# Recognizing a helix, loop and strand on a DUF1330 protein

A surface rich in glycine, alanine and proline gives a binding partner few projecting side chains to grip. This is the problem posed by a site on the DUF1330 domain-containing protein from Rhodobacterales, where a helix turns through a short loop into a strand, with charged residues around the edges. The structures and binding effects described here are computed predictions, not experimental measurements.

Target sequence: MTAYAMVTITVTDPDKLAAYREVAGPAMAKHGVSPLAVSGDAQVIEGNGAAPNVTVILQFENREAALGWINDPEIAEVHKMRQAAGDSRIVLM

Starting minibinder, 85 residues: SPPSKEELEEFERLKREYLQALRALPRARKWFELDYGEAKDKDPEAAERIKRMYGEFGRKLREKARELRAKLEEFPTLFEEFLQQ

Here is the predicted structure of the unmutated complex.
């Protein structure tokens, strides 16, 4: 059953985010992950606090693919690069 | 004669790798279009690195898929059943 994740990043280091973006795509592709929606211009329409700088909806073939992606040791450094760029949060739906 | 347990396990492992490689290709194209499109007007050097990286990734992935398919064909009965799915 198709699975989705909500990704938010509040960026603290834009250069590290740029470096991450150069390598993130192949890591996603390896696990069959697709970008369903991507925004750098999210707006809060309900609730408190600032919008994250980056918002992404990822699509996975199933929940196992999502867990395979986040737990793959071959791309662990790619995940570390994302975390170093800012406050990264990923919620699997 | 029926395949051994070891043959079934090896075939299933190769099949998973093969399907993963095949599915990665259209996903890589989507990520390339996103990453290259964002970079091309802002940072031409980064855009060229992205293009080269995805080109090499795609070539290696197609090569791996060919190798995996050849290995799967070494189990002709199991491969025929796989093709019917």
């Amino acid at each position: 059953m198709t699975a989705y994740a909500m990704v938010t990043i509040t960026v603290t280091d834009p250069d590290k985010l740029a470096a991450y973006r150069e390598v993130a795509g192949p890591a996603m592709a390896k696990h069959g992950v697709s970008p369903l929606a991507v925004s750098g211009d999210a707006q809060v329409i309900e609730g408190n606090g600032a919008a994250p700088n980056v918002t992404v909806i990822l699509q996975f073939e199933n929940r196992e693919a999502a867990l395979g992606w986040i737990n793959d040791p071959e791309i662990a450094e790619v995940h570390k690069m994302r975390q170093a760029a800012g406050d990264s949060r990923i919620v699997l739906m | 004669s029926p395949p051994s347990k070891e043959e079934l396990e090896e075939f299933e492992r190769l099949k998973r790798e093969y399907l993963q490689a095949l599915r990665a290709l259209p996903r890589a194209r989507k990520w390339f279009e996103l990453d290259y499109g964002e970079a091309k007007d802002k940072d031409p050097e980064a855009a060229e690195r992205i293009k080269r990286m995805y080109g090499e990734f795609g070539r290696k992935l197609r090569e791996k898929a060919r190798e995996l398919r050849a290995k799967l064909e070494e189990f002709p009965t199991l491969f025929e059943e796989f093709l019917q799915q």

The binder presents two helices. Its first runs across the target's loop and strand and the neighboring helix, while its second lies against that target helix around P26. Each candidate carries one substitution and is compared with the current lead, the best design up to that point.

## The margins of the interface

The first candidate carries A28G in the binder's first helix, where alanine only grazes target A29. The predicted effect is favorable for binding, and G28 is carried forward. Glycine stays just as marginal, but its neighbors adjust: binder K30 meets target P35, binder L34 meets target V38, and binder R27 settles against target E61 while losing hydrogen bonds to target G32 and S34. Removing the methyl group may let the helix seat differently.

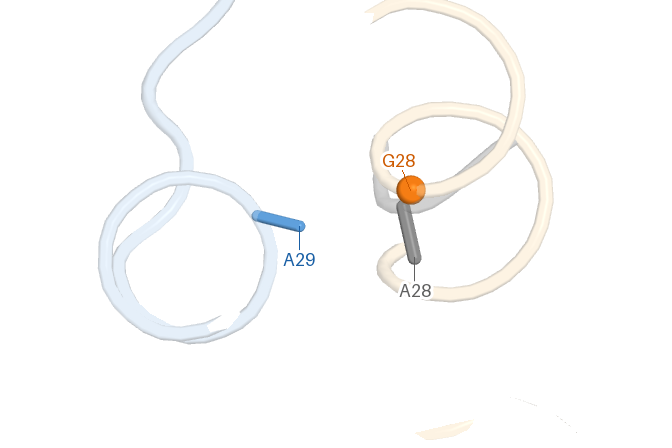
A28G beside target A29, with the old side chain in gray, the new residue in orange and the target in blue. Throughout, dashed lines are the polar contacts of just the one model drawn; some don't hold up in repeat predictions, and the text doesn't count them.

In the second helix, A46E replaces an alanine that lies at the edge of contact with target E22. Predicted affinity is severely compromised, and the current lead stands. No reliable bound arrangement emerges, so new contacts cannot be assigned. Repulsion between the added carboxylate and that of target E22 is a plausible cause.

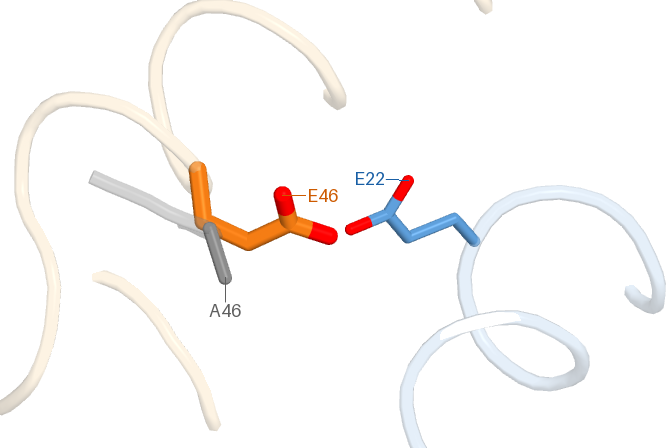
The binder's A46E substitution with target E22.

R27A shortens a first-helix arginine that rests on target A29, G32 and E61 and forms a salt bridge with the last. It would seem that this leaves modelled affinity higher, and A27 joins the current lead. Alanine still touches target A29 and G32. Binder Q20 gains a hydrogen bond to the backbone of target K30, binder A24 meets that same lysine, and binder E38 pairs with target R21, although binder W31, I50 and F57 each give up some packing. A compact side chain probably fits this turn well enough to outweigh the lost salt bridge.

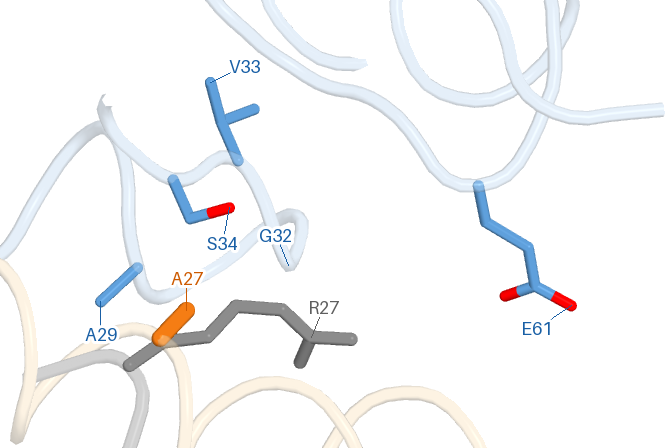
R27A with target A29, G32, V33, S34 and E61.

L61Q puts a polar amide in place of a second-helix leucine that has no persistent contact with the target. For this candidate, predicted binding is higher, and Q61 is retained alongside G28 and A27. Glutamine makes no lasting contact either. Elsewhere, binder W31 regains target A29 and binder F57 regains target K30, while the bond from binder Q20 to that lysine's backbone disappears. The benefit appears indirect, and the contacts do not establish its cause.

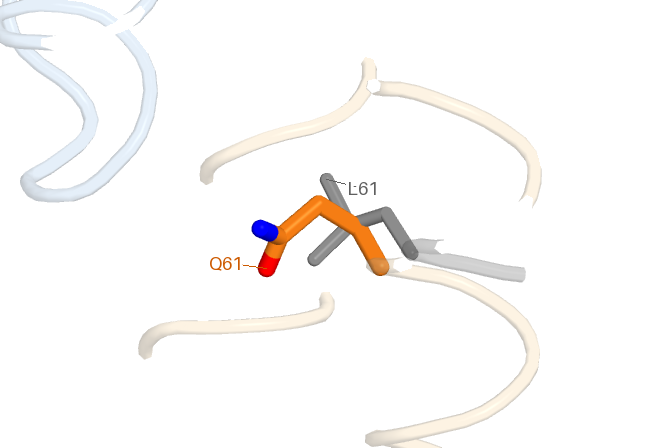
L61Q on the binder, with no target residue near enough to be drawn.

## Across the target's helix and strand

Binder Y54, in the second helix, lies over target G25 and P26, and Y54L exchanges its ring for a branched aliphatic group. Introduced into the current lead, the substitution is predicted to impair binding greatly, and it is set aside. Leucine holds no steady contact, and binder M53 also leaves target P26. New interactions elsewhere, including a salt bridge from binder D35 to target R21, do not appear to compensate. A flat ring likely covers the glycine and proline surface in a way that leucine cannot.

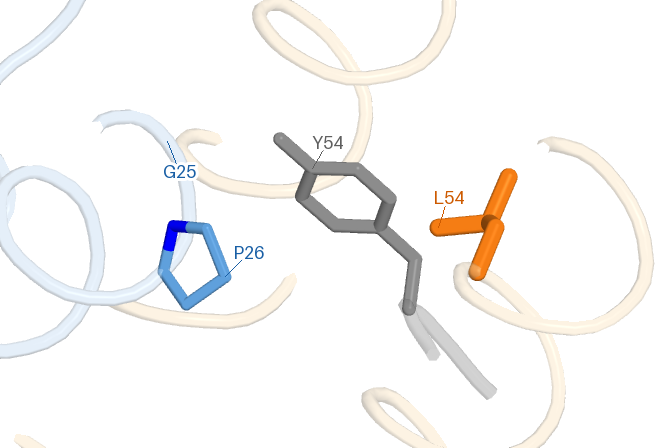
Y54L with target G25 and P26.

L34D places a carboxylate where a first-helix leucine leans on target P35. Were the binder to adopt it, the expected result would be a large loss of binding, so leucine stays. The complex cannot be modelled with confidence. Proline's ring offers a nonpolar surface and no hydrogen bond donor, so an aspartate there would presumably shed water with little in return.

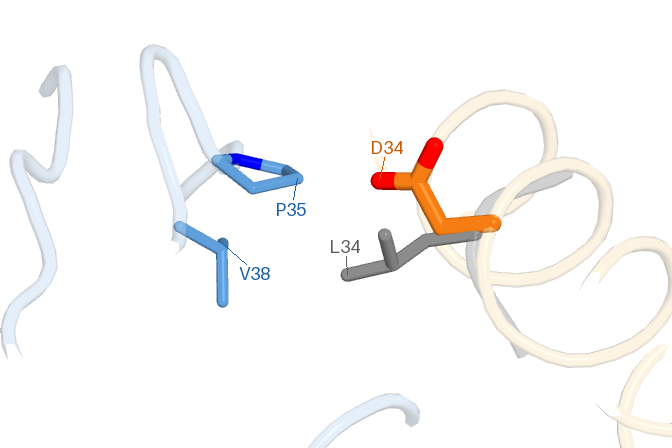
L34D laid onto the current lead's pose, with target P35 and V38.

Binder W31 reaches from the first helix to target G25, M28, A29, S34, P35 and L58, and hydrogen bonds to the backbone of target V33. W31N replaces its indole with a small amide. The computed effect is strongly unfavorable for binding, and the candidate is dropped. Asparagine hydrogen bonds to target S34 and the backbones of G25 and V33, but its packing extends only to G25 and S34. Extra polar bonds apparently cannot replace broad nonpolar coverage.

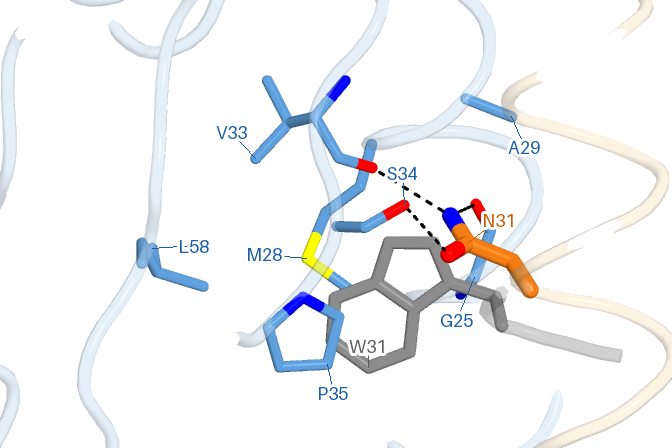
W31N among target G25, M28, A29, V33, S34, P35 and L58.

W31I puts a branched hydrocarbon in place of the same indole, between the target's helix and strand. Modelled affinity is heavily compromised, and tryptophan remains. Isoleucine keeps target G25, M28, A29 and P35 but misses S34, L58 and the bond to V33. Binder K30 also loses target P35, as it does with asparagine. Hydrophobic character seems insufficient without the indole's reach and its hydrogen bond donor.

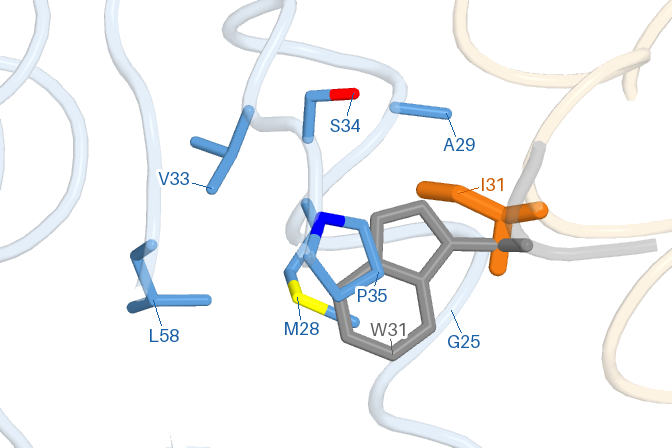
W31I with surrounding target residues, including M28, V33, P35 and L58.

W31L replaces that tryptophan, with its contacts from target G25 through to L58, with a side chain that branches farther from the backbone. This appears to leave predicted affinity far lower, and the current lead is unchanged. Leucine touches only target G25, M28 and A29. The binder shifts, parting its R23, A27 and K30 from target E61, G32 and P35, respectively. Together, the three replacements suggest that the indole positions the binder by spanning helix, loop and strand at once.

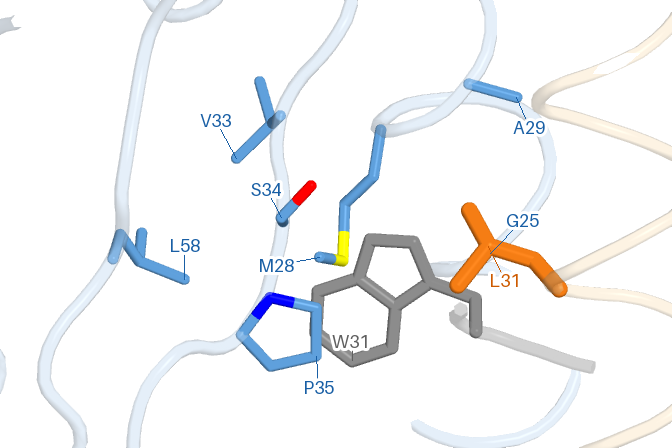
W31L with nearby target residues, including G25, M28, A29 and V33.

## The target's helix and the turn beyond it

Binder Q20, in the first helix, hydrogen bonds to target H31 in the current lead. Q20H converts its amide to an imidazole. Computed binding is lower for this candidate, so glutamine is kept. Histidine finds no stable partner on the target. Although it can form hydrogen bonds, its less flexible side chain may be unable to place a donor or acceptor where glutamine does.

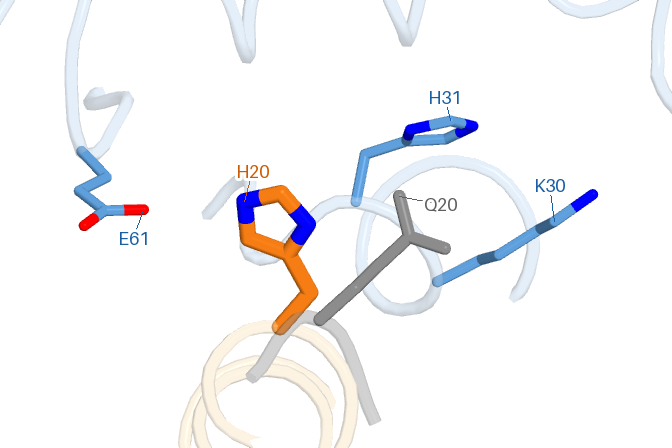
Q20H with target K30, H31 and E61.

A27M lengthens the binder alanine that sits against target A29 and G32. Placed in the current lead, it impairs predicted binding and is not retained. Methionine preserves both contacts and adds target S34, but binder K30 loses target P35 and binder F57 loses target K30. As with arginine, a long side chain here probably makes its own contacts at the expense of the fit elsewhere.

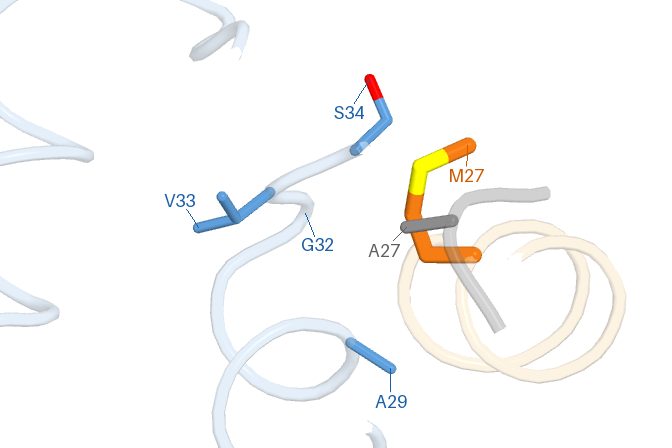
A27M with target A29, G32, V33 and S34.

Y54H exchanges the binder's phenol ring over target G25 and P26 for a smaller imidazole. Were the binder to take it on, essentially no change in binding would be expected, and the current lead keeps tyrosine. Histidine maintains both contacts. Around it, binder I50 and M53 meet target E22 and V23, while binder W31 loses target A29. Set beside the leucine result, this suggests that a planar ring matters more than the tyrosine hydroxyl.

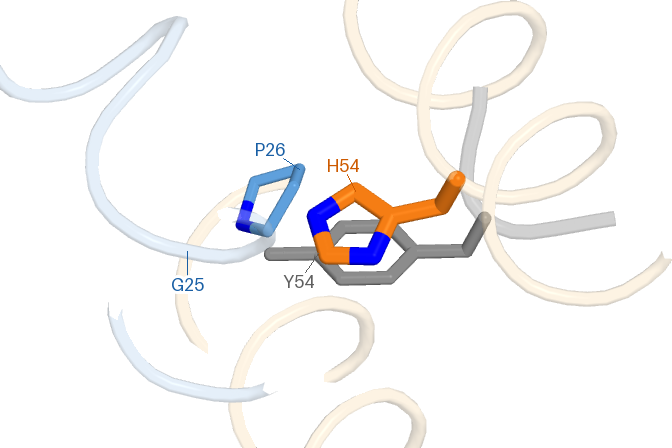
Y54H with target G25 and P26.

Binder F57, in the second helix, covers target P26, A29 and K30. F57M trades its ring for a flexible thioether. The modelled effect is unfavorable for binding, and phenylalanine stays. Methionine holds target P26 and A29 but not K30, although binder Q20 recovers its bond to that lysine's backbone. The narrower side chain probably covers this face of the helix less completely.

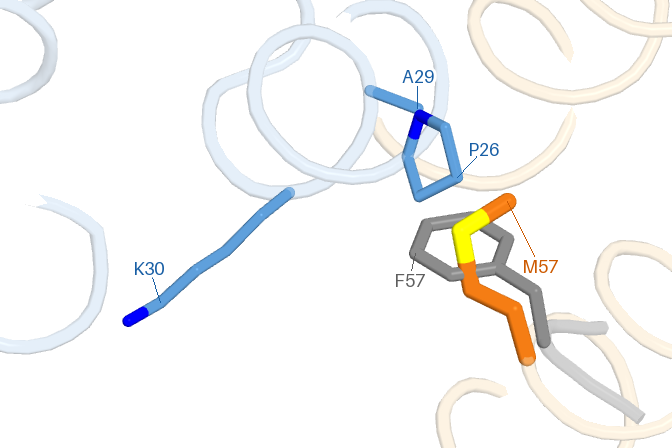
F57M with target P26, A29 and K30.

A24E introduces an acid in the first helix, where alanine touches target K30. Expected affinity is sharply compromised, and the candidate is passed over. Glutamate contacts target A29 and K30 without forming a salt bridge, and binder F57 comes away from target P26. The added bulk may wedge the helices apart, with no ion pair to offset the cost.

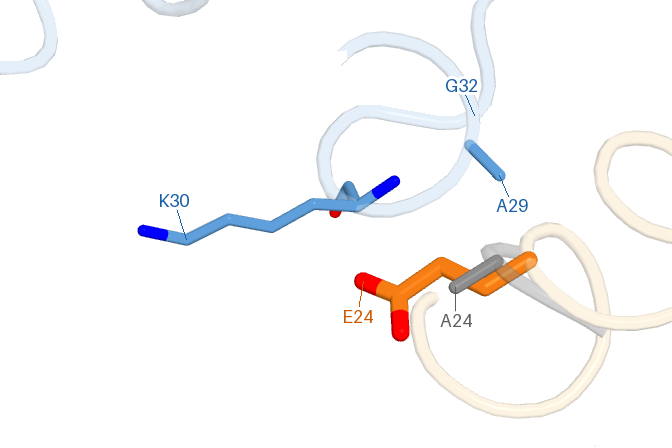
A24E with target A29, K30 and G32.

A27D adds a carboxylate to the binder alanine facing target A29 and G32. It would seem to leave computed affinity much lower, and alanine is retained. Both contacts persist, and binder Q20 and L34 even gain interactions with target K30 and V38, so the contacts alone do not explain the result. One possibility is that the charge is poorly solvated beside the turn's backbone carbonyls.

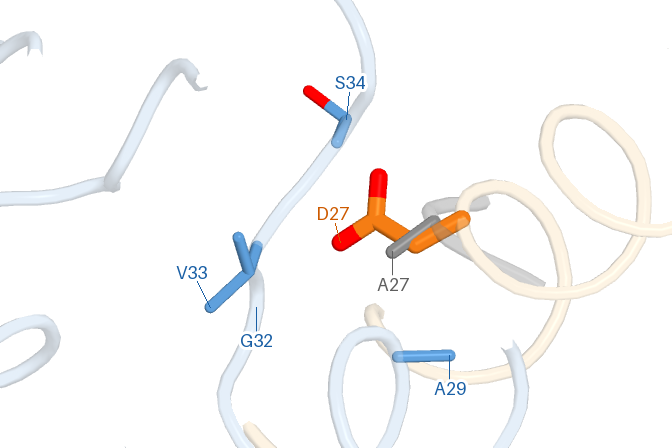
A27D with target A29, G32, V33 and S34.

A27G removes the methyl group with which the same alanine meets target A29 and G32. Predicted binding is far lower here, and the current lead stands. Glycine only brushes target A29, and binder K30 loses target P35. The methyl likely fills a small space against the turn, and it may also steady the binder's helix.

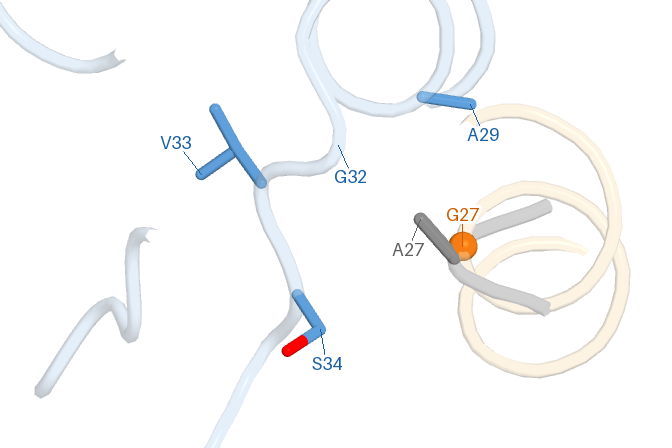
A27G with target A29, G32, V33 and S34.

F57E substitutes an acid for the binder ring that spans target P26, A29 and K30. Built into the current lead, it is predicted to weaken binding severely and is discarded. Glutamate keeps only target P26 and does not pair with the lysine, while binder W31 loses target A29. Phenylalanine, methionine and glutamate rank in an order consistent with a need for broad nonpolar coverage.

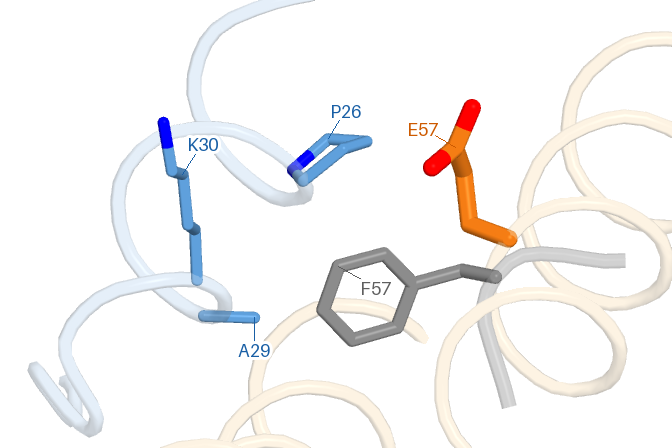
F57E with target P26, A29 and K30.

A24L places a larger hydrocarbon at the binder alanine next to target K30. If adopted, it would bring a large predicted loss of binding, so alanine remains. Leucine reaches target K30 and H31, but binder F57 again separates from target P26. Because an acid and a hydrocarbon produce the same disruption, size is the likelier cause than charge.

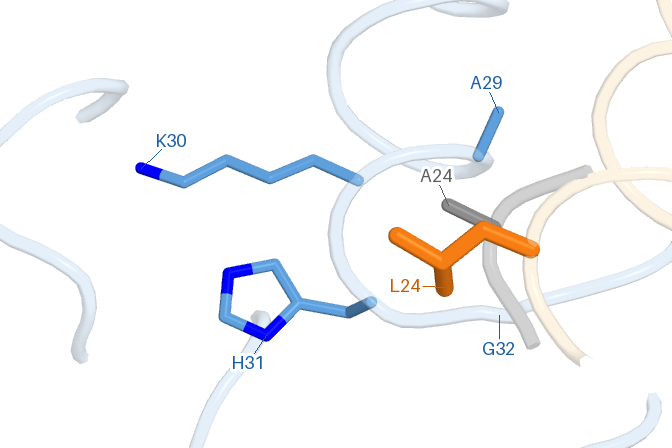
A24L with target A29, K30, H31 and G32.

## The interface as a whole

The best design overall is A28G/R27A/L61Q. Its predicted binding is far better than that of the starting design, and its interface is modelled with confidence.

Final sequence: SPPSKEELEEFERLKREYLQALRALPAGRKWFELDYGEAKDKDPEAAERIKRMYGEFGRKQREKARELRAKLEEFPTLFEEFLQQ

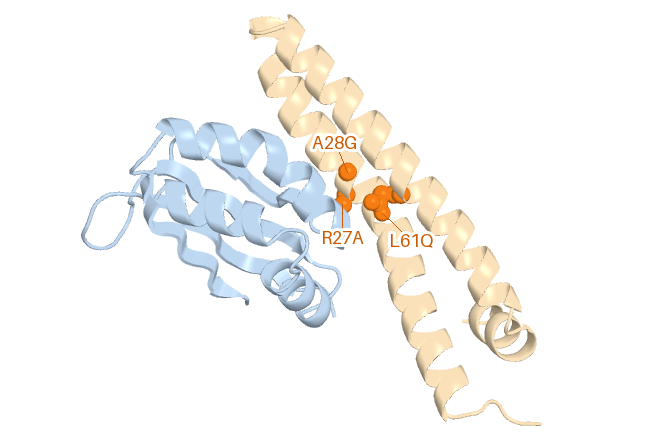
The final complex, with the target in pale blue, the binder in pale orange and the side chains that differ from the start as orange spheres.

The predictions favor a binder that lays broad side chains over the target's small residues. Tryptophan at binder position 31 spans helix and strand while bonding to the backbone of target V33, and neither a small amide nor a branched hydrocarbon replaces it. Binder position 54 calls for a flat ring over target G25 and P26, with tyrosine and histidine about equal. Phenylalanine is preferred at binder position 57, and leucine at 34 supplies a nonpolar partner for target P35.

Where the binder's first helix passes the target's turn, the predictions favor alanine at binder positions 24 and 27. Larger residues fare worse at both, and glycine appears too small at 27. At the margins of the binder, glutamine at 20 provides a hydrogen bond to target H31, while glycine at 28 and glutamine at 61 seem to help indirectly.

The changes to avoid are loss of the aromatic rings, extra bulk beside the turn, and acidic side chains at binder positions 24, 27, 34, 46 and 57, even where a target lysine lies nearby. On this surface, predicted affinity appears to depend more on matching shape than on adding polar contacts.